Q: What is the starting design, and how does it sit?

A: It is a nanobody against a DUF86 domain-containing protein. Nothing here is measured: a model predicts every structure and every effect on binding.

Q: The target sequence is: MYLDDILEAITKIQGYTEGMNMQSFSASSLVIDAVIRNIEVIGEAAKNLPEEIKEHHPEVPWSQIIGTRNKVVHQYFGVDLDIIWHTLQEELPIFYGQVKQIRSKFTG

The nanobody sequence is: EVQLVESGGGLVQAGESLRLSCAASGSTAYIHEWGWYRQPPGKQREGVAAITRRGTTEYAESVKGRFAISKANAKNTVYLQMNSLRPEDTAVYYCKVKGLWQEYWGQGTQVTVSS

With each chain numbered sequentially, which residues meet?

A: The nanobody lies mainly against helices. In CDR3, W101 nestles among target I65, L92 and F95, and the backbones of L100, W101 and Q102 all hydrogen-bond to target E91. CDR1 covers target H86 and E90, while R53 in CDR2 reaches target D82. Each mutant is compared with the parent, the best design so far.

Q: The first mutant is S27A+Y30Q+R53L. S27 hydrogen-bonds to target E90, Y30 rests on target H86, E90 and E91, and R53 forms a salt bridge with target D82. Is the prediction beneficial, detrimental or neutral?

A: Detrimental. The model cannot place this mutant with confidence. Losing the hydrogen bond and salt bridge may matter, but the three swaps cannot be separated.

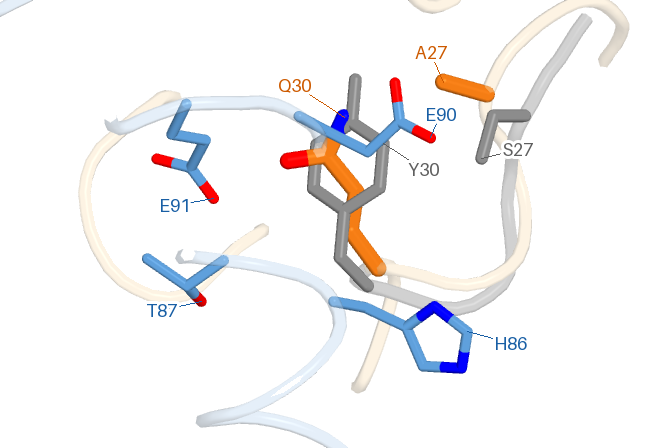
Y30Q and S27A near target H86, E90 and E91, with old side chains gray, new ones orange and target residues blue. Only one of the repeated predictions is pictured each time, with dashes for its possible hydrogen bonds; the text follows the consensus of the predictions, so the two can differ.

Q: Y30I replaces only that CDR1 tyrosine. Does it represent an improvement in predicted binding?

A: No, it is neither better nor worse. Isoleucine covers the same three target residues, so the ring seems dispensable.

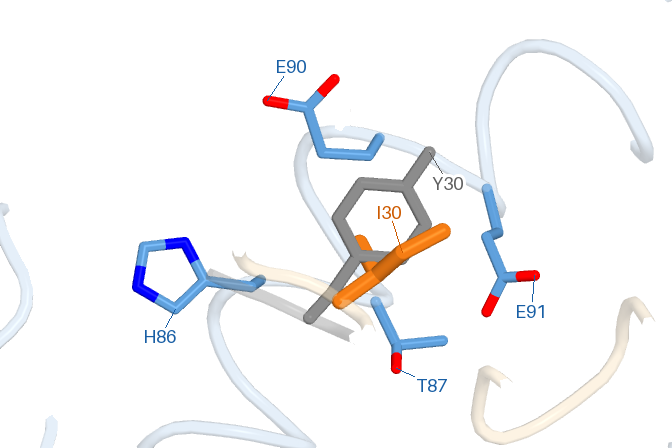
Y30I beside target H86, E90 and E91.

Q: Does Y30S, at the same spot, improve predicted binding?

A: No, it's roughly neutral. Serine keeps target H86 and E90, loses E91 and adds hydrogen bonds to E90, perhaps making up for its smaller surface.

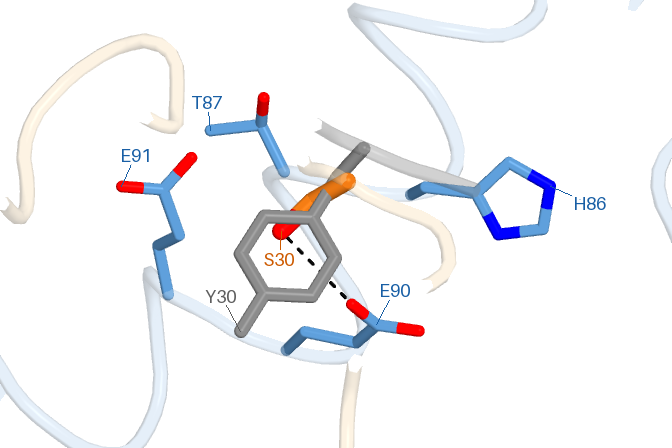
Y30S near target H86, E90 and E91.

Q: In H32I+E103Q, CDR1's H32 only grazes target I83, and CDR3's E103 has no lasting contact. Is this a predicted improvement or regression?

A: An improvement, and it becomes the parent. I32 settles against target I83, a natural hydrophobic pairing. Q103 still has no stable partner, though shedding a negative charge might suit this acidic site. Either swap could be responsible.

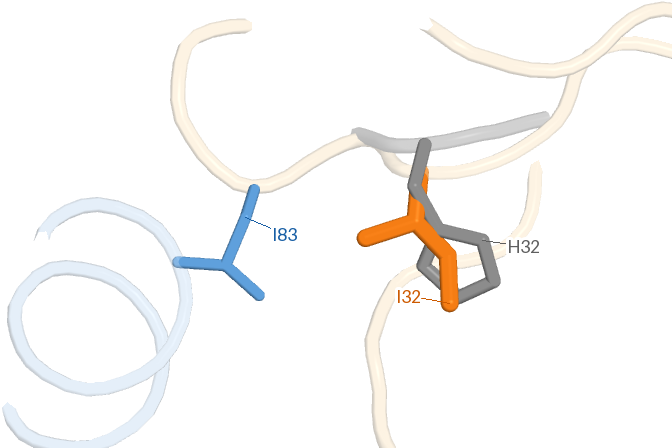
H32I beside target I83.

Q: L100V shortens the CDR3 leucine that lies against target T68, K71 and T87. Which label does the prediction earn?

A: Detrimental. Valine keeps the backbone hydrogen bond to target E91 but loses K71. Its neighbors gain some packing, yet valine probably reaches too little of this patch.

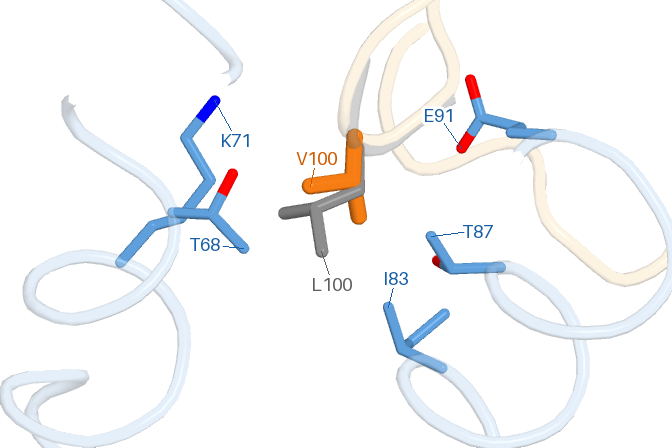
L100V among target T68, K71 and T87.

Q: Next is S27R+A29Q+I32Y, all in CDR1. S27 now just brushes target E90, A29 meets target H86, and I32 meets target I83. Does the model see an improvement?

A: No, a regression, although R27 forms a salt bridge with target E90 and Q29 keeps H86. Y32 only skims target K71, F77 and I83, so lost packing is one possible cause.

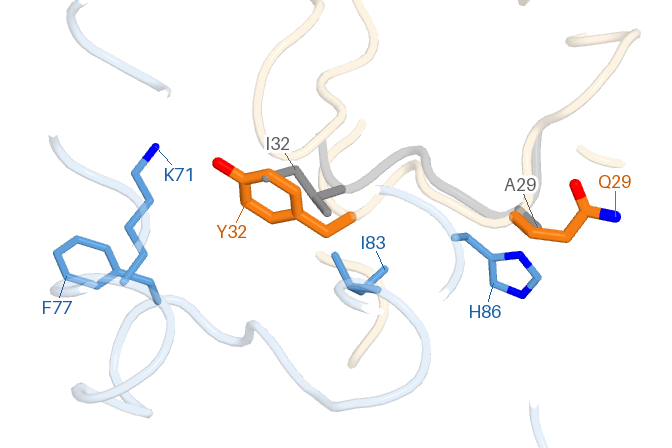
I32Y and A29Q with target K71, F77, I83 and H86.

Q: Y30V+R53Y replaces the tyrosine over target H86, E90 and E91 and the arginine on target D82 and I83. Does it improve predicted binding?

A: No, it makes it far worse, and no reliable pose emerges. Since position 30 tolerates isoleucine and serine, suspicion falls on losing R53, though that swap is not isolated.

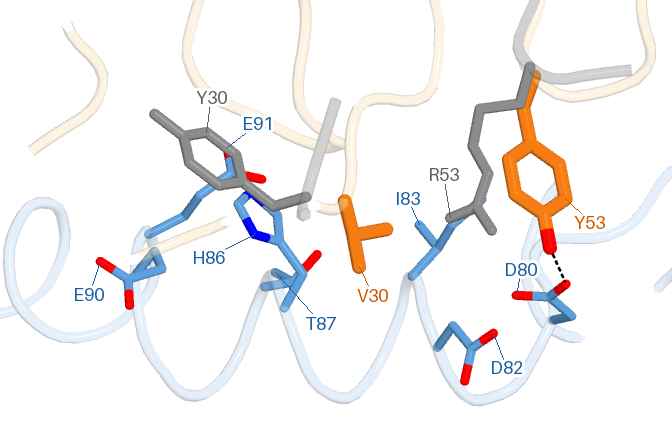
Y30V and R53Y near target D82, I83, H86 and E90.

Q: L100F puts a ring where leucine meets target T68, K71 and T87. Is that a computed improvement or regression?

A: A regression. Phenylalanine keeps those contacts and adds target I84, but the nanobody's W101 loses target T87. The ring may crowd its neighbor; with valine also worse, leucine's shape seems to fit best.

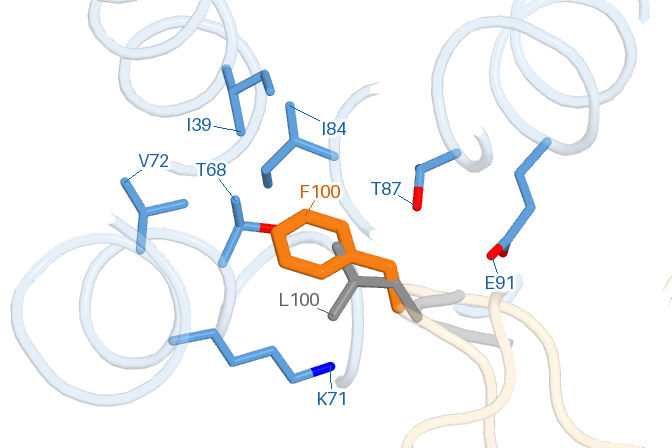
L100F among target T68, K71, I84 and T87.

Q: A29Y enlarges the alanine resting on target H86. Is it predicted to be beneficial, detrimental or neutral?

A: Detrimental. Tyrosine touches the same histidine and gains no other partner. The contacts don't explain the decline.

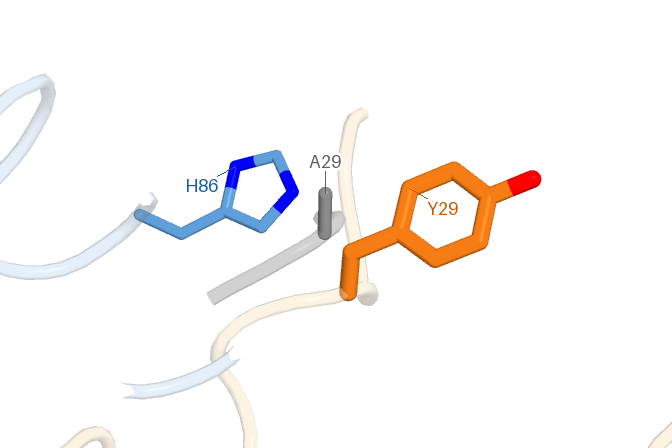
A29Y beside target H86.

Q: L100F+Q102P combines the ring at 100 with a swap of Q102, which touches target P61 and hydrogen-bonds to target E91 through its backbone. Is this a predicted improvement?

A: No, a regression. The pose shifts: F100 moves onto target V72, V79 and I83, both swapped positions lose their hydrogen bonds to E91, and CDR1 gives up several contacts. Proline lacks the backbone NH needed to donate such a bond, though L100F is already unfavorable alone.

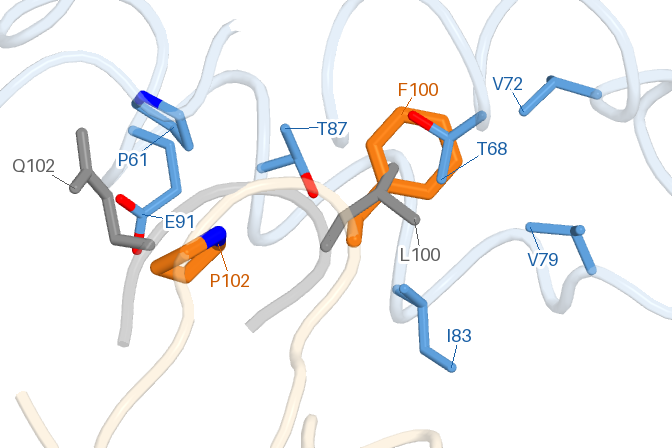
L100F and Q102P with target P61, V72, I83 and E91.

Q: Y104 in CDR3 hardly reaches target I94. Does Y104W improve predicted binding?

A: No, it's roughly neutral. Tryptophan leans on target E91 instead, apparently too peripheral a contact to matter.

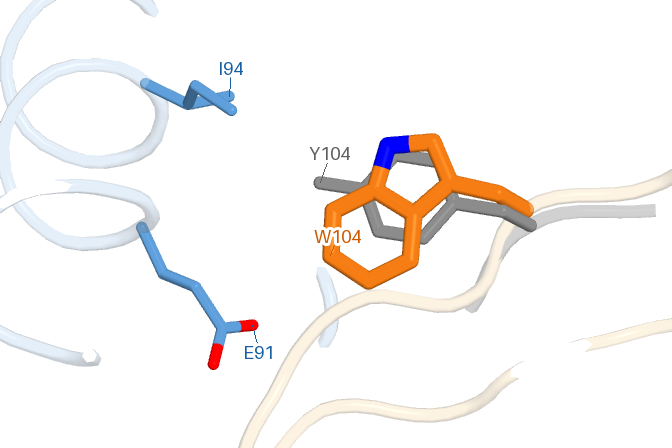
Y104W near target E91 and I94.

Q: R54 in CDR2 skims target G78 and D80. Is R54Y expected to be an improvement or a regression?

A: Neither; it performs on par. Tyrosine rests against target D80 and hydrogen-bonds to it, perhaps merely replacing arginine's loose attraction to that acidic loop residue.

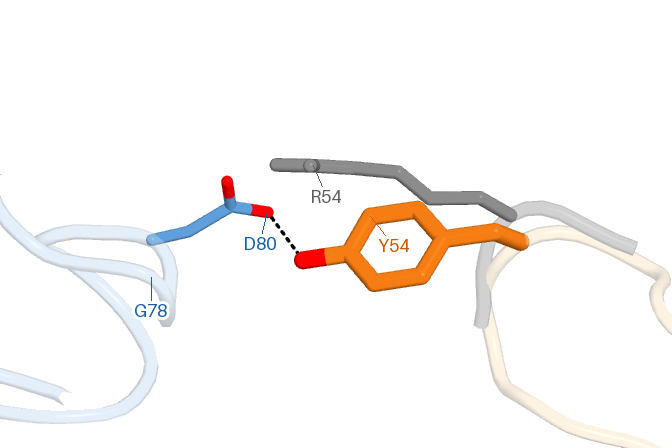
R54Y near target G78 and D80.

Q: W101 contacts target Q64, I65, T87, E91, L92 and F95 and hydrogen-bonds to T68. What is the predicted label for W101Y?

A: Beneficial, and it is the new parent. Tyrosine gives up target Q64 and T68 but reaches I42, keeping the rest. The nanobody's Q102 trades target P61 for I94 and a hydrogen bond to Q98, while its Q103 takes over P61. The smaller ring probably fits this hydrophobic pocket better and lets the loop resettle.

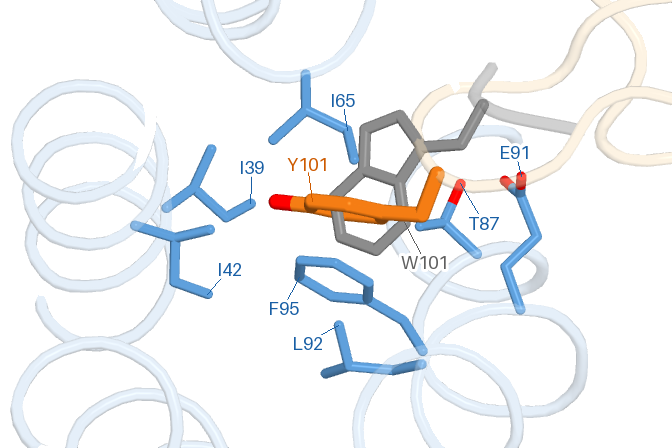
W101Y among target I42, I65, L92 and F95.

Q: In R53G+L100R, R53 currently forms salt bridges with target D80 and D82, and L100 lies on target T68, V72 and T87. Does it represent a predicted improvement?

A: No, a large regression, with no trustworthy pose. Glycine cannot make those salt bridges, and arginine brings charge to a patch that suits leucine. Either could be to blame.

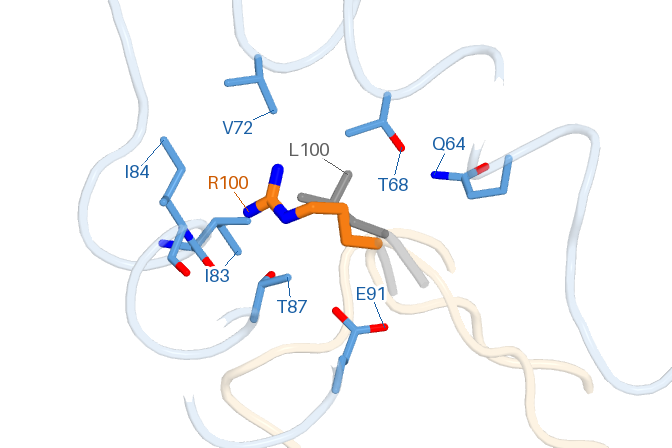
L100R, overlaid on the parent's pose, near target T68, V72 and T87.

Q: Now take A29R+Y30S+K98E. A29 touches target H86, Y30 covers target H86, E90 and E91, and CDR3's K98 grazes target Q64. Does this improve predicted binding?

A: Yes, and all three carry forward. R29 stays on target H86, S30 meets H86 and T87 and hydrogen-bonds to E91, and E98 still only grazes Q64. That hydrogen bond may help, but Y30S alone is neutral in an earlier parent, so the credit stays unassigned.

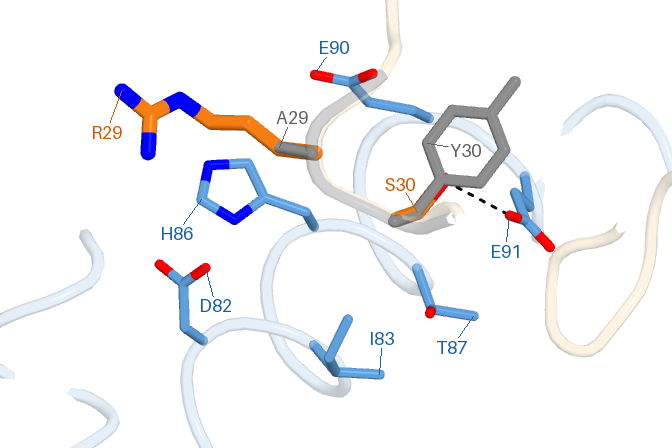
Y30S and A29R near target H86, T87 and E91.

Q: R29A+S30Y+Q102L undoes those two CDR1 swaps and replaces the glutamine that touches target E91 and I94 and hydrogen-bonds to Q98. Is it a modelled improvement or regression?

A: Neither; it is on par. A29 and Y30 resume their old contacts. L102 keeps the backbone bond to target E91 and exchanges Q98 for packing on F95. The swaps may be individually minor, or may cancel out.

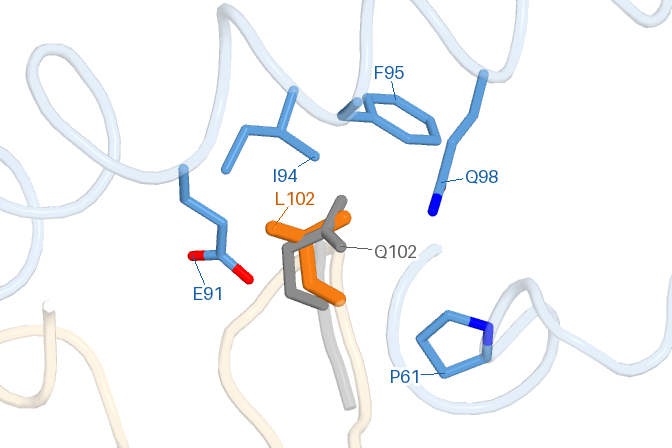
Q102L among target E91, I94, F95 and Q98.

Q: In S27I+S30D+I32H, S27 touches target E90, S30 hydrogen-bonds to target E91, and I32 rests on target Q64 and I83. How does the prediction label it?

A: Strongly detrimental. I27 keeps target E90, but D30 puts a negative charge next to E91, and H32 makes only glancing contact with Q64 and I83. Repulsion and lost packing plausibly both contribute.

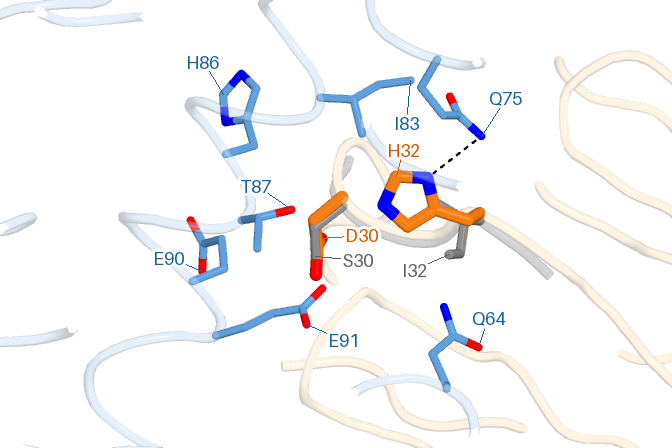
S30D and I32H near target Q64, I83, E90 and E91.

Q: Which design is best overall?

A: The one carrying A29R+Y30S+H32I+K98E+W101Y+E103Q. It is predicted to bind far better than the start, with a confidently modelled interface.

Its sequence is: EVQLVESGGGLVQAGESLRLSCAASGSTRSIIEWGWYRQPPGKQREGVAAITRRGTTEYAESVKGRFAISKANAKNTVYLQMNSLRPEDTAVYYCKVEGLYQQYWGQGTQVTVSS

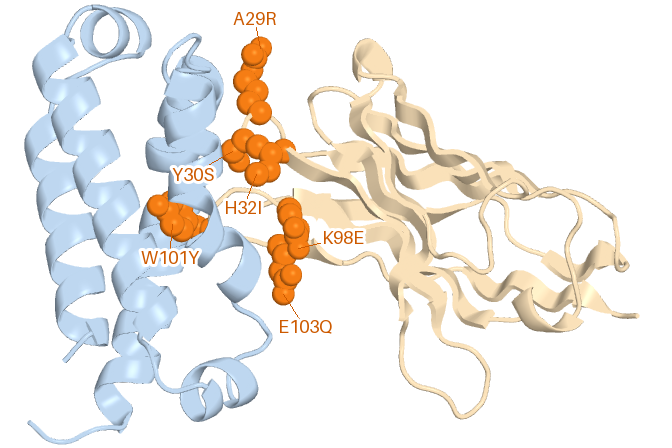
The final complex, with the target pale blue, the nanobody pale orange and side chains that differ from the start as orange spheres.

Q: What does this target want from a binder?

A: The predictions favor a CDR3 whose backbone at 100 to 102 hydrogen-bonds to target E91. Position 100 prefers leucine to valine or phenylalanine, and 101 prefers tyrosine to tryptophan in the pocket lined by target I42, I65, L92 and F95. Glutamine suits 102, where leucine also appears tolerable.

Combined swaps give weaker evidence for isoleucine at 32, against target I83, and for keeping R53: every mutant lacking it loses a dependable pose, although its salt bridges are absent from the final model. Position 30 accepts tyrosine, isoleucine or serine, and added contacts at 54 and 104 bring no predicted gain. The predictions argue against tyrosine at 29 and, less directly, against an acid at 30 beside target E91, arginine at 100 and proline at 102.